# A nanobody interface on a Streptomyces DUF1048 protein

The target is a DUF1048 domain-containing protein from Streptomyces, of which the sequence used here may represent one domain. The binding site lies mainly on helices, with contributions from adjoining loops, and mixes hydrophobic and charged side chains.

Target sequence: MGIQDIIEGKKQWRAHTARVKALPPDYRIVYKEMQKYLFKVGPIDLPDGPLLPGIVDFFETGAAAGKGVLELIGNDVAAFCDDLIKDAPTHADVYQASLNGGPGTAVK

Starting nanobody (VHH): EVQLVESGGGLVQAGGSLRLSCAASGSISSSIFLGWYRQAPGKQRVVVASIFRRIYIVYSNSVKGRFTISRDNAKNTVYLQMNSLKPEDTAVYYCWLLLGPFVEYWGQGTQVTVSS

Modelled complex:
């Protein structure tokens, strides 16, 4: 990863953050809780993937249509987030693998 | 990997209807997102309609009440029924599929042209 890739990543994250800040308050609160949860338990590379931008696209569209955020995702934000990442390696899975010495590693 | 192929585009008079299809080469039943985006000449690609976690649907305000997204999991196909078409609906329409947090696919696009 070169310096230009780091600069471009920071620009994209700033643009993403600006979109979130422009959401209505109820959407912003729920998105922040989702992001916090997903970063805690989800895949390490989640910020670089299409999931968070896709959620913001969906939220912006629902908000413009006058829908409440819980109408879009239901009342259990943690269960919703778990469903989104169930088939991907989580931060916990990667952390646990690191503690066990990685894939197939044994000390002799 | 999964390939997405859009069809059903074409030239249609204002007030007319079209049905777009997006055939996936793999299962769409476990998708996080599937939907339709469009890109008009000189503009950015924007959401038209999206299905989230199989059951939550949104439409852009410009198409609400005129367009209907649906899917057939047995055929691995997503549809966009477009009624009461207007010249401003003229765009390339893209099918979008997110199967997992990092598993994203786009179709090649199908042109829709609405004449006045």
């Amino acid at each position: 990863m070169g310096i230009q890739d780091i600069i471009e990543g920071k620009k994209q994250w700033r643009a993403h953050t600006a979109r979130v800040k422009a959401l209505p308050p109820d959407y912003r609160i729920v998105y922040k809780e989702m992001q916090k949860y997903l970063f805690k338990v989800g895949p390490i590379d989640l910020p670089d993937g299409p999931l968070l931008p896709g959620i913001v696209d969906f939220f912006e569209t629902g908000a413009a249509a006058g829908k409440g955020v819980l109408e879009l995702i239901g009342n259990d934000v943690a269960a919703f987030c778990d469903d989104l990442i169930k088939d991907a390696p989580t931060h916990a899975d990667v952390y646990q693998a690191s503690l066990n010495g990685g894939p197939g590693t044994a000390v002799k | 990997e999964v390939q997405l192929v859009e069809s059903g585009g074409g030239l249609v008079q204002a007030g007319g209807s079209l049905r777009l299809s997006c055939a996936a080469s793999g299962s769409i039943s476990s998708s996080i997102f599937l939907g339709w985006y469009r890109q008009a000449p000189g503009k950015q690609r924007v959401v038209v309609a999206s299905i989230f976690r199989r059951i939550y649907i949104v439409y852009s305000n410009s198409v609400k009440g005129r367009f209907t997204i649906s899917r057939d999991n047995a055929k691995n196909t997503v549809y966009l029924q477009m009624n009461s078409l207007k010249p401003e609906d003229t765009a390339v329409y893209y099918c979008w599929l997110l199967l997992g947090p990092f598993v994203e696919y786009w179709g090649q696009g199908t042109q829709v042209t609405v004449s006045s």

None of these binders has been made or assayed; their structures and binding outcomes are all computed. Residues are numbered sequentially along each chain, not by an antibody scheme. Each variant is built from, and compared with, the best design so far, called the working design.

## The CDR1 and CDR2 face

The first variant combines I32M, F33Y and I57A, and is predicted to bind worse. In the starting binder, CDR1 residue Ile32 rests against target Leu51 and Leu84, while its neighbour Phe33 covers target Gly54, Ile55 and Phe58. In CDR2, Ile57 makes a backbone hydrogen bond to target Lys67. The variant cannot be placed reliably, so its contacts are unknown. A hydroxyl at position 33 may suit the nonpolar surface poorly, but no mutation is isolated.

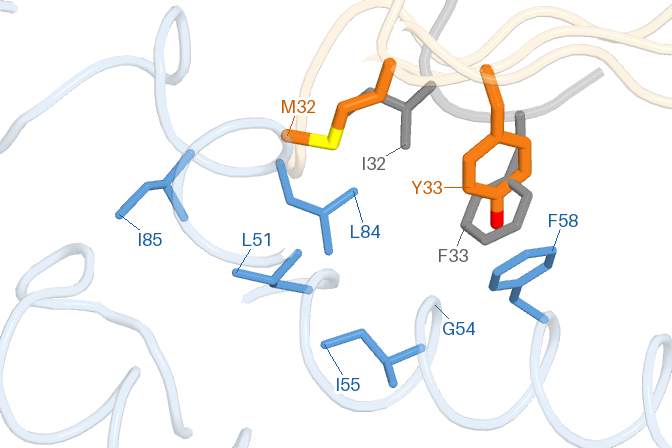
F33Y and I32M, with old side chains in gray and new ones in orange, beside target Leu51, Ile55, Phe58 and Leu84 in blue. Dashes in these pictures mark polar contacts in a single prediction; the discussion ignores those that don't recur across predictions.

With F52Y, Y56F and W96F, the modelled interface deteriorates. Binder Phe52 ordinarily sits among target Phe58, Ile73, Phe80 and Leu84, and binder Tyr56 lies against target Phe58, Leu72 and Ile73. Trp96, in CDR3, only grazes target Gly54. All three positions stay aromatic, yet no dependable binding geometry emerges, and the old contacts do not reveal why.

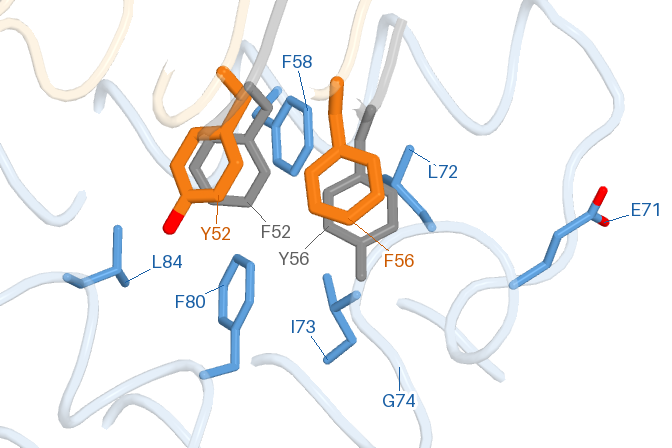
F52Y and Y56F beside target Phe58, Leu72, Ile73 and Phe80.

V58I alone is predicted to bind worse. Binder Val58, in CDR2, fits against target Phe58 and Thr61, whereas the isoleucine variant has no well-defined position on the target. Isoleucine retains valine's branching and hydrophobicity and adds just one carbon, which suggests that this spot is sensitive to size or shape.

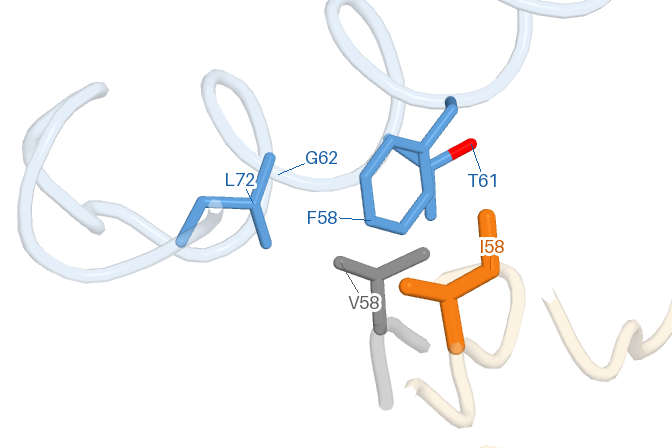
V58I beside target Phe58, Thr61, Gly62 and Leu72.

## The CDR3 tip and the aromatic contacts

The modelled interface deteriorates when V58S, P101I and F102L are combined. In the binder's CDR3, Pro101 contacts target Leu51, Ile85 and Ala88, and its neighbour Phe102 lies along target Pro43, Asp45, Leu46 and Gly49. The variant's orientation is too uncertain to assign new contacts. Losing proline's rigidity, the aromatic ring or valine's nonpolar surface could each contribute.

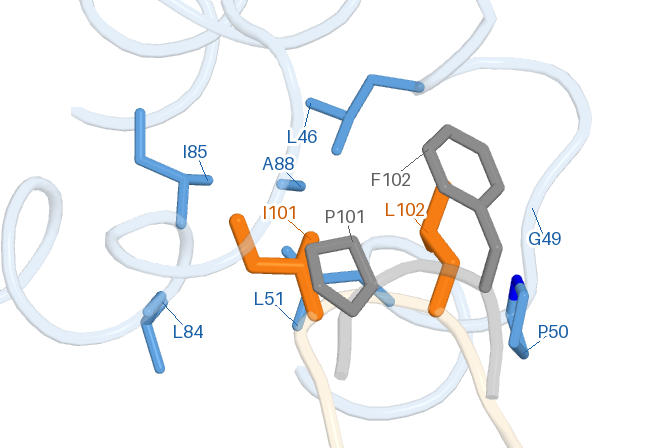
P101I and F102L, overlaid on the working design's pose, near target Leu46, Leu51, Ile85 and Ala88.

A variant carrying F33Y, F52Y and Y56Q is predicted to bind worse. All three original side chains touch target Phe58, and each replacement is more polar. This may weaken the hydrophobic cluster around that ring, although there is no trustworthy complex to confirm it. The starting sequence remains the working design.

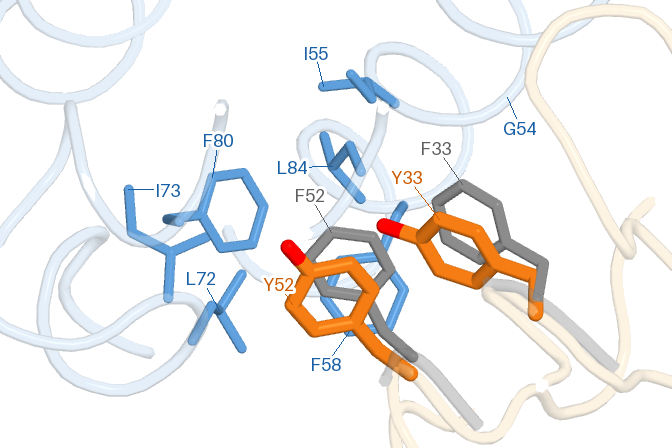
F52Y and F33Y, overlaid on the working design's pose, near target Ile55, Phe58, Phe80 and Leu84.

With F52Y and V103T, the modelled interface improves, and both mutations enter the working design. Binder Tyr52 stays against target Phe58 and Phe80, gives up target Ile73 and Leu84, and gains a hydrogen bond to target Asp83. Binder Thr103 merely brushes target Lys108, where valine had no stable contact.

Other binder residues adjust. Arg53 exchanges its contact with target Phe80 for a hydrogen bond to the backbone of target Asp83, while approaching the like charge of target Lys86. Binder Tyr56 leaves target Phe58, and framework Tyr37 settles against target Asp57. The bonds to Asp83 plausibly explain the gain, but F52Y is not isolated, and both earlier combinations containing it fare worse.

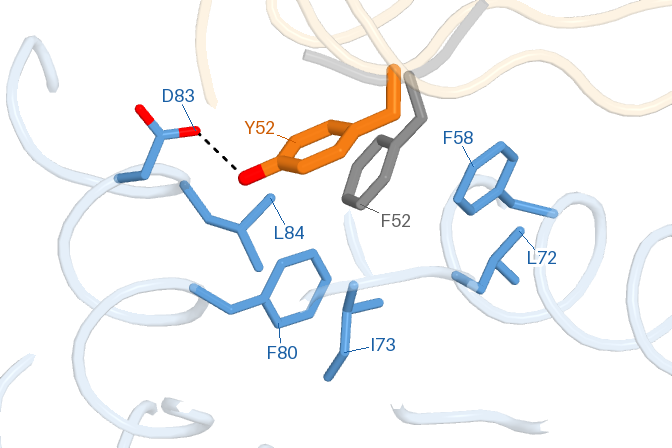
F52Y beside target Phe58, Phe80, Asp83 and Leu84.

F102S on its own is predicted to bind worse. The binder's phenylalanine lies against target Pro43, Asp45 and Leu46, while serine offers only a hydrogen bond to Asp45. Binder Tyr56 also loses contact with target Ile73. In this loop sequence, the polar bond apparently does not repay the lost packing.

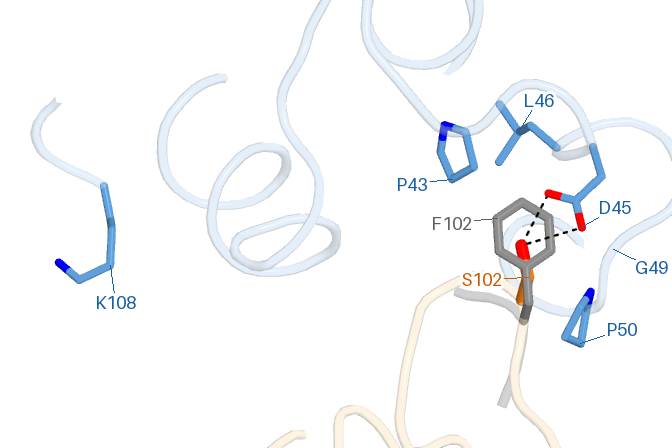
F102S beside target Pro43, Asp45 and Leu46.

## The helical surface from target Pro50 to Phe58

F33V with S50D makes the modelled interface deteriorate sharply. In the working design, Phe33 spans target Gly54, Ile55 and Phe58, and CDR2 residue Ser50 lightly touches that same target ring. No reliable arrangement is found for the variant. Valine probably covers less of the helix, and aspartate would put a charge beside a hydrophobic surface; either could be costly.

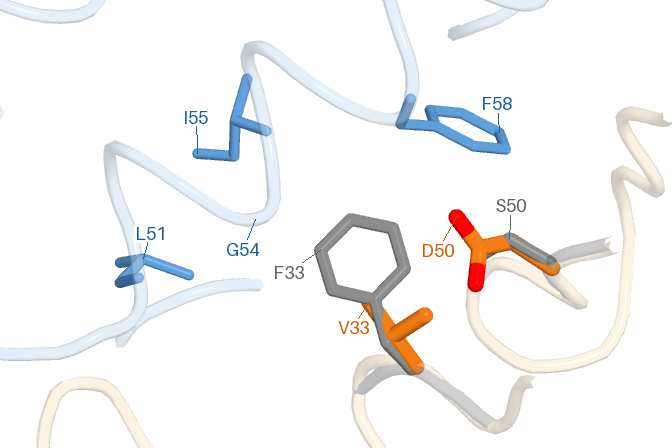
F33V and S50D, overlaid on the working design's pose, near target Gly54, Ile55 and Phe58.

The I32P variant is predicted to bind far worse. Binder Ile32 bridges target Leu51 and Leu84, and with proline the nanobody's placement becomes uncertain. Proline has less reach, restricts the backbone and lacks an amide hydrogen, so it may both remove packing and distort CDR1.

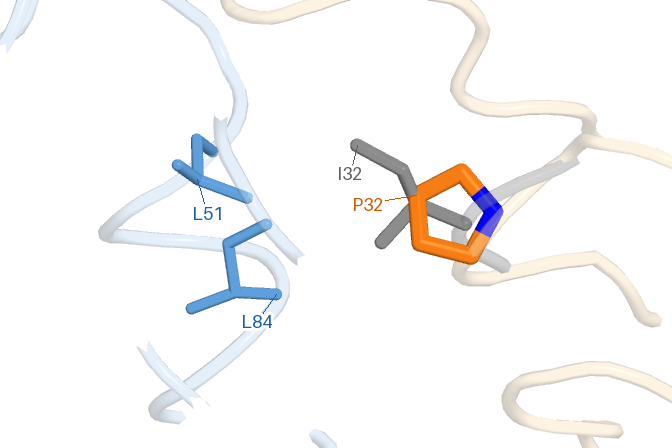
I32P, overlaid on the working design's pose, near target Leu51 and Leu84.

Combining L98I, F102L and T103I in CDR3 causes a large deterioration of the modelled interface. Beforehand, binder Leu98 sits on target Pro50 and Leu51, binder Phe102 covers the target loop around Asp45, and binder Thr103 is marginal. The new contacts cannot be established. All the replacements are hydrophobic, suggesting that shape and backbone preference matter here beyond hydrophobicity alone.

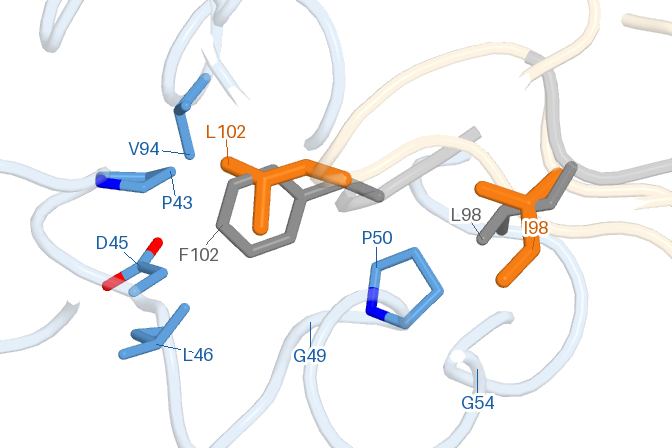
F102L and L98I beside target Pro43, Asp45, Leu46 and Pro50.

## The edges at target Leu72 and Asp45

Y56T is predicted to bind better and is carried forward. The binder's tyrosine lies against target Leu72 and Ile73; threonine instead contacts target Phe58 and Leu72 and hydrogen bonds to the Leu72 backbone. Its short, branched side chain seems to hold a hydroxyl at the right distance from the target's main chain while still supplying nonpolar surface.

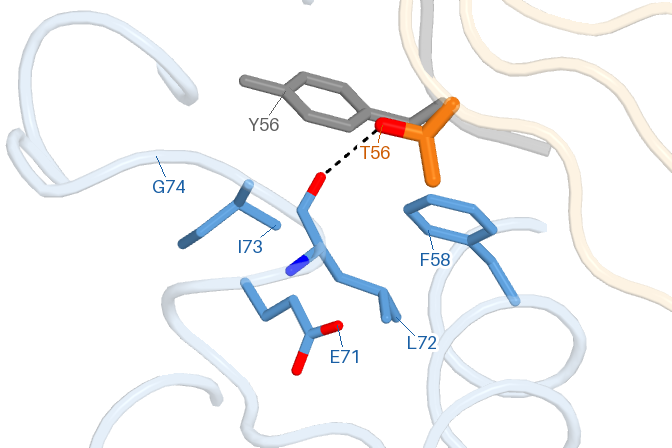
Y56T beside target Phe58, Leu72 and Ile73.

When L99P, G100S and F102S are introduced together, the modelled interface improves, and all three join the working design. Binder positions 99 and 100 make no persistent target contact before or after. Binder Ser102 again trades packing against target Pro43, Asp45 and Leu46 for a hydrogen bond to Asp45, but now binder Pro101 gains contact with target Pro43.

Since F102S alone is unfavourable in an earlier design, context evidently matters. Adding proline and removing glycine may stiffen CDR3 in a shape that suits serine, although the individual contributions, and any influence of binder Thr56, are not separated.

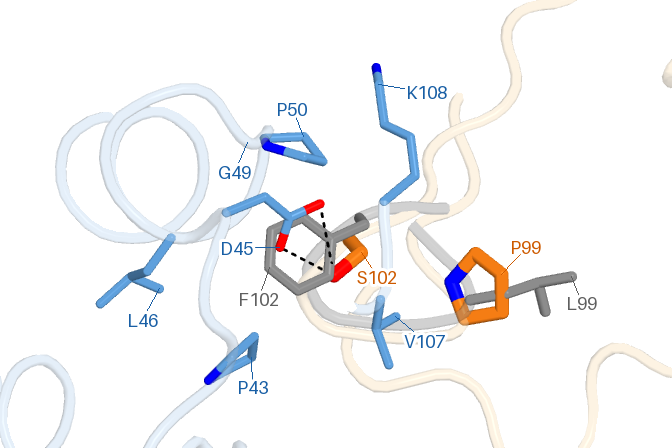
F102S and L99P near target Pro43, Asp45, Leu46 and Pro50.

## The CDR2 contacts around target Phe58 and Asp83

The pairing of R53K and V58I is predicted to bind worse. Binder Arg53 forms a salt bridge with target Asp83 and a hydrogen bond to its backbone. Lysine still touches Asp83 but makes neither interaction, and the bond from binder Tyr52 also disappears. Binder Ile58 retains target Phe58 and Thr61 but loses the contact that valine now makes with target Leu72. Arginine's branched guanidinium group may support a network that lysine cannot, though V58I is already unfavourable alone.

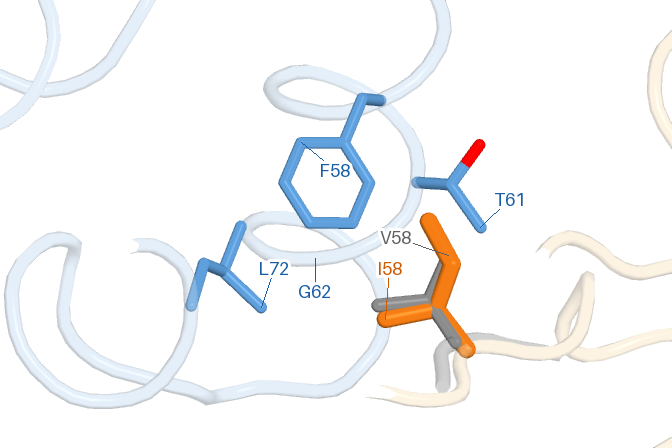
V58I beside target Phe58, Thr61 and Leu72.

With I32V, T56G and S102G, the modelled interface deteriorates greatly. Binder Val32 preserves isoleucine's contact with target Leu84, which binder Phe33 now also reaches. Binder Gly56, however, loses threonine's packing and its bond to the target Leu72 backbone, and binder Val58 leaves Leu72 too. Binder Gly102 forfeits the bond to target Asp45 and only skims target Pro50. The glycines are the likelier cause, since they remove hydrogen bonds and add flexibility.

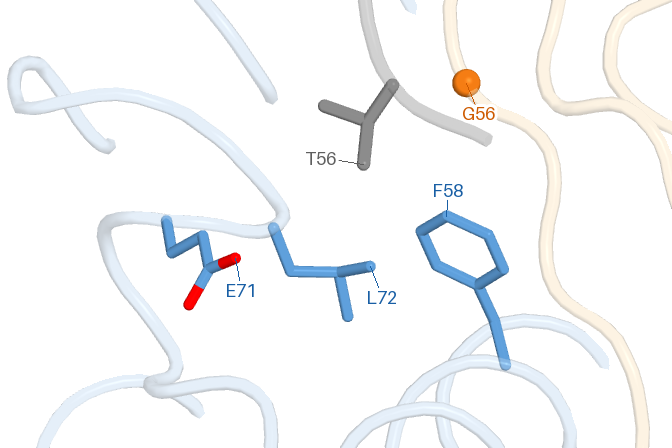
T56G beside target Phe58, Glu71 and Leu72.

The variant with V58D, Y59E and L98Q is predicted to bind much worse. It replaces the binder's Val58, which contacts target Phe58, Thr61 and Leu72, and the binder's Leu98, which covers target Pro50 and Leu51. Binder Tyr59 has only glancing contact with target Thr61 and Ala65. No convincing complex results, perhaps because charged and polar groups would have to shed water to meet largely nonpolar surfaces.

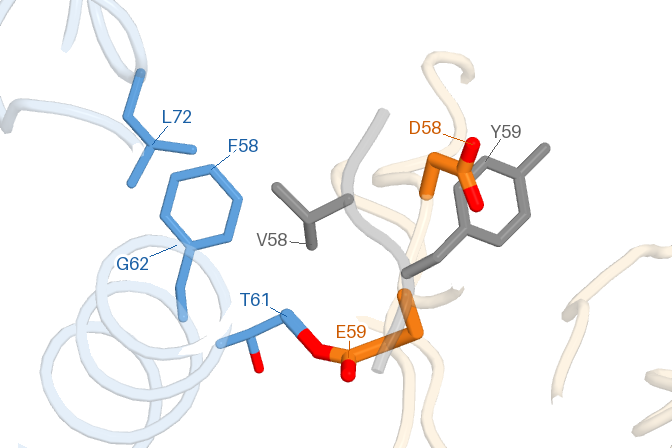
V58D and Y59E beside target Phe58, Thr61, Gly62 and Leu72.

V58W and S102W together make the modelled interface deteriorate severely. Binder Trp58 keeps valine's partners and adds target Lys67. Binder Trp102 replaces serine's hydrogen bond with packing against target Pro43, Asp45, Ala88 and Pro89. Meanwhile, binder Thr56 loses both its packing and its hydrogen bond with target Leu72. The bulk at position 58 may displace this threonine, a cost that broader contact apparently fails to offset.

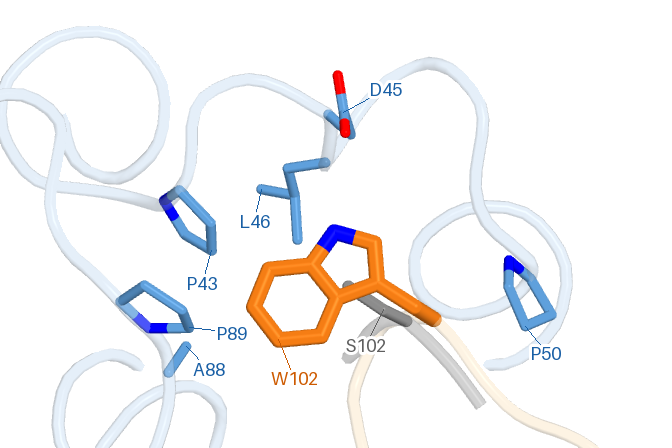
S102W beside target Pro43, Asp45, Ala88 and Pro89.

## The interface as a whole

The best design carries F52Y, Y56T, L99P, G100S, F102S and V103T. It is predicted to bind far better than the starting nanobody, and its interface is modelled with confidence.

Final sequence: EVQLVESGGGLVQAGGSLRLSCAASGSISSSIFLGWYRQAPGKQRVVVASIYRRITIVYSNSVKGRFTISRDNAKNTVYLQMNSLKPEDTAVYYCWLLPSPSTEYWGQGTQVTVSS

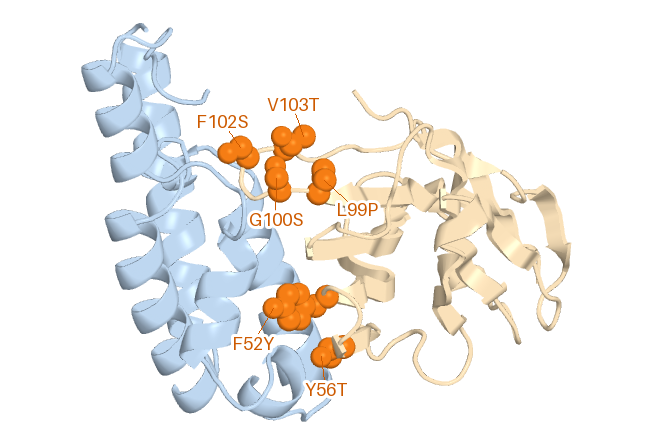
The whole final complex, with the target in pale blue, the binder in pale orange and side chains that differ from the start as orange spheres.

The predictions favour a hydrophobic centre bordered by well-placed hydrogen bonds. At the centre, the binder's aromatic Phe33 and compact Val58 meet target Phe58, its aliphatic Ile32 meets target Leu84, and its Leu98 and Pro101 cover the surface around target Leu51. Framework Tyr37 and Val47 contact target Asp57, but are never varied.

At the border, the favoured binder has tyrosine at 52 and arginine at 53 to engage target Asp83, and threonine at 56 to reach the target Leu72 backbone. Of the gains, only Y56T is isolated by a single mutation. Serine at binder position 102 pairs with target Asp45, but is favoured only in the design that also carries Pro99 and Ser100.

The predictions argue most directly against proline at binder position 32 and even a modest enlargement at 58. Less directly, because the mutations come in groups, they disfavour charge beside target Phe58, replacement of binder Phe33 or Leu98, lysine at binder position 53, and glycine or bulky residues that sacrifice the bordering hydrogen bonds.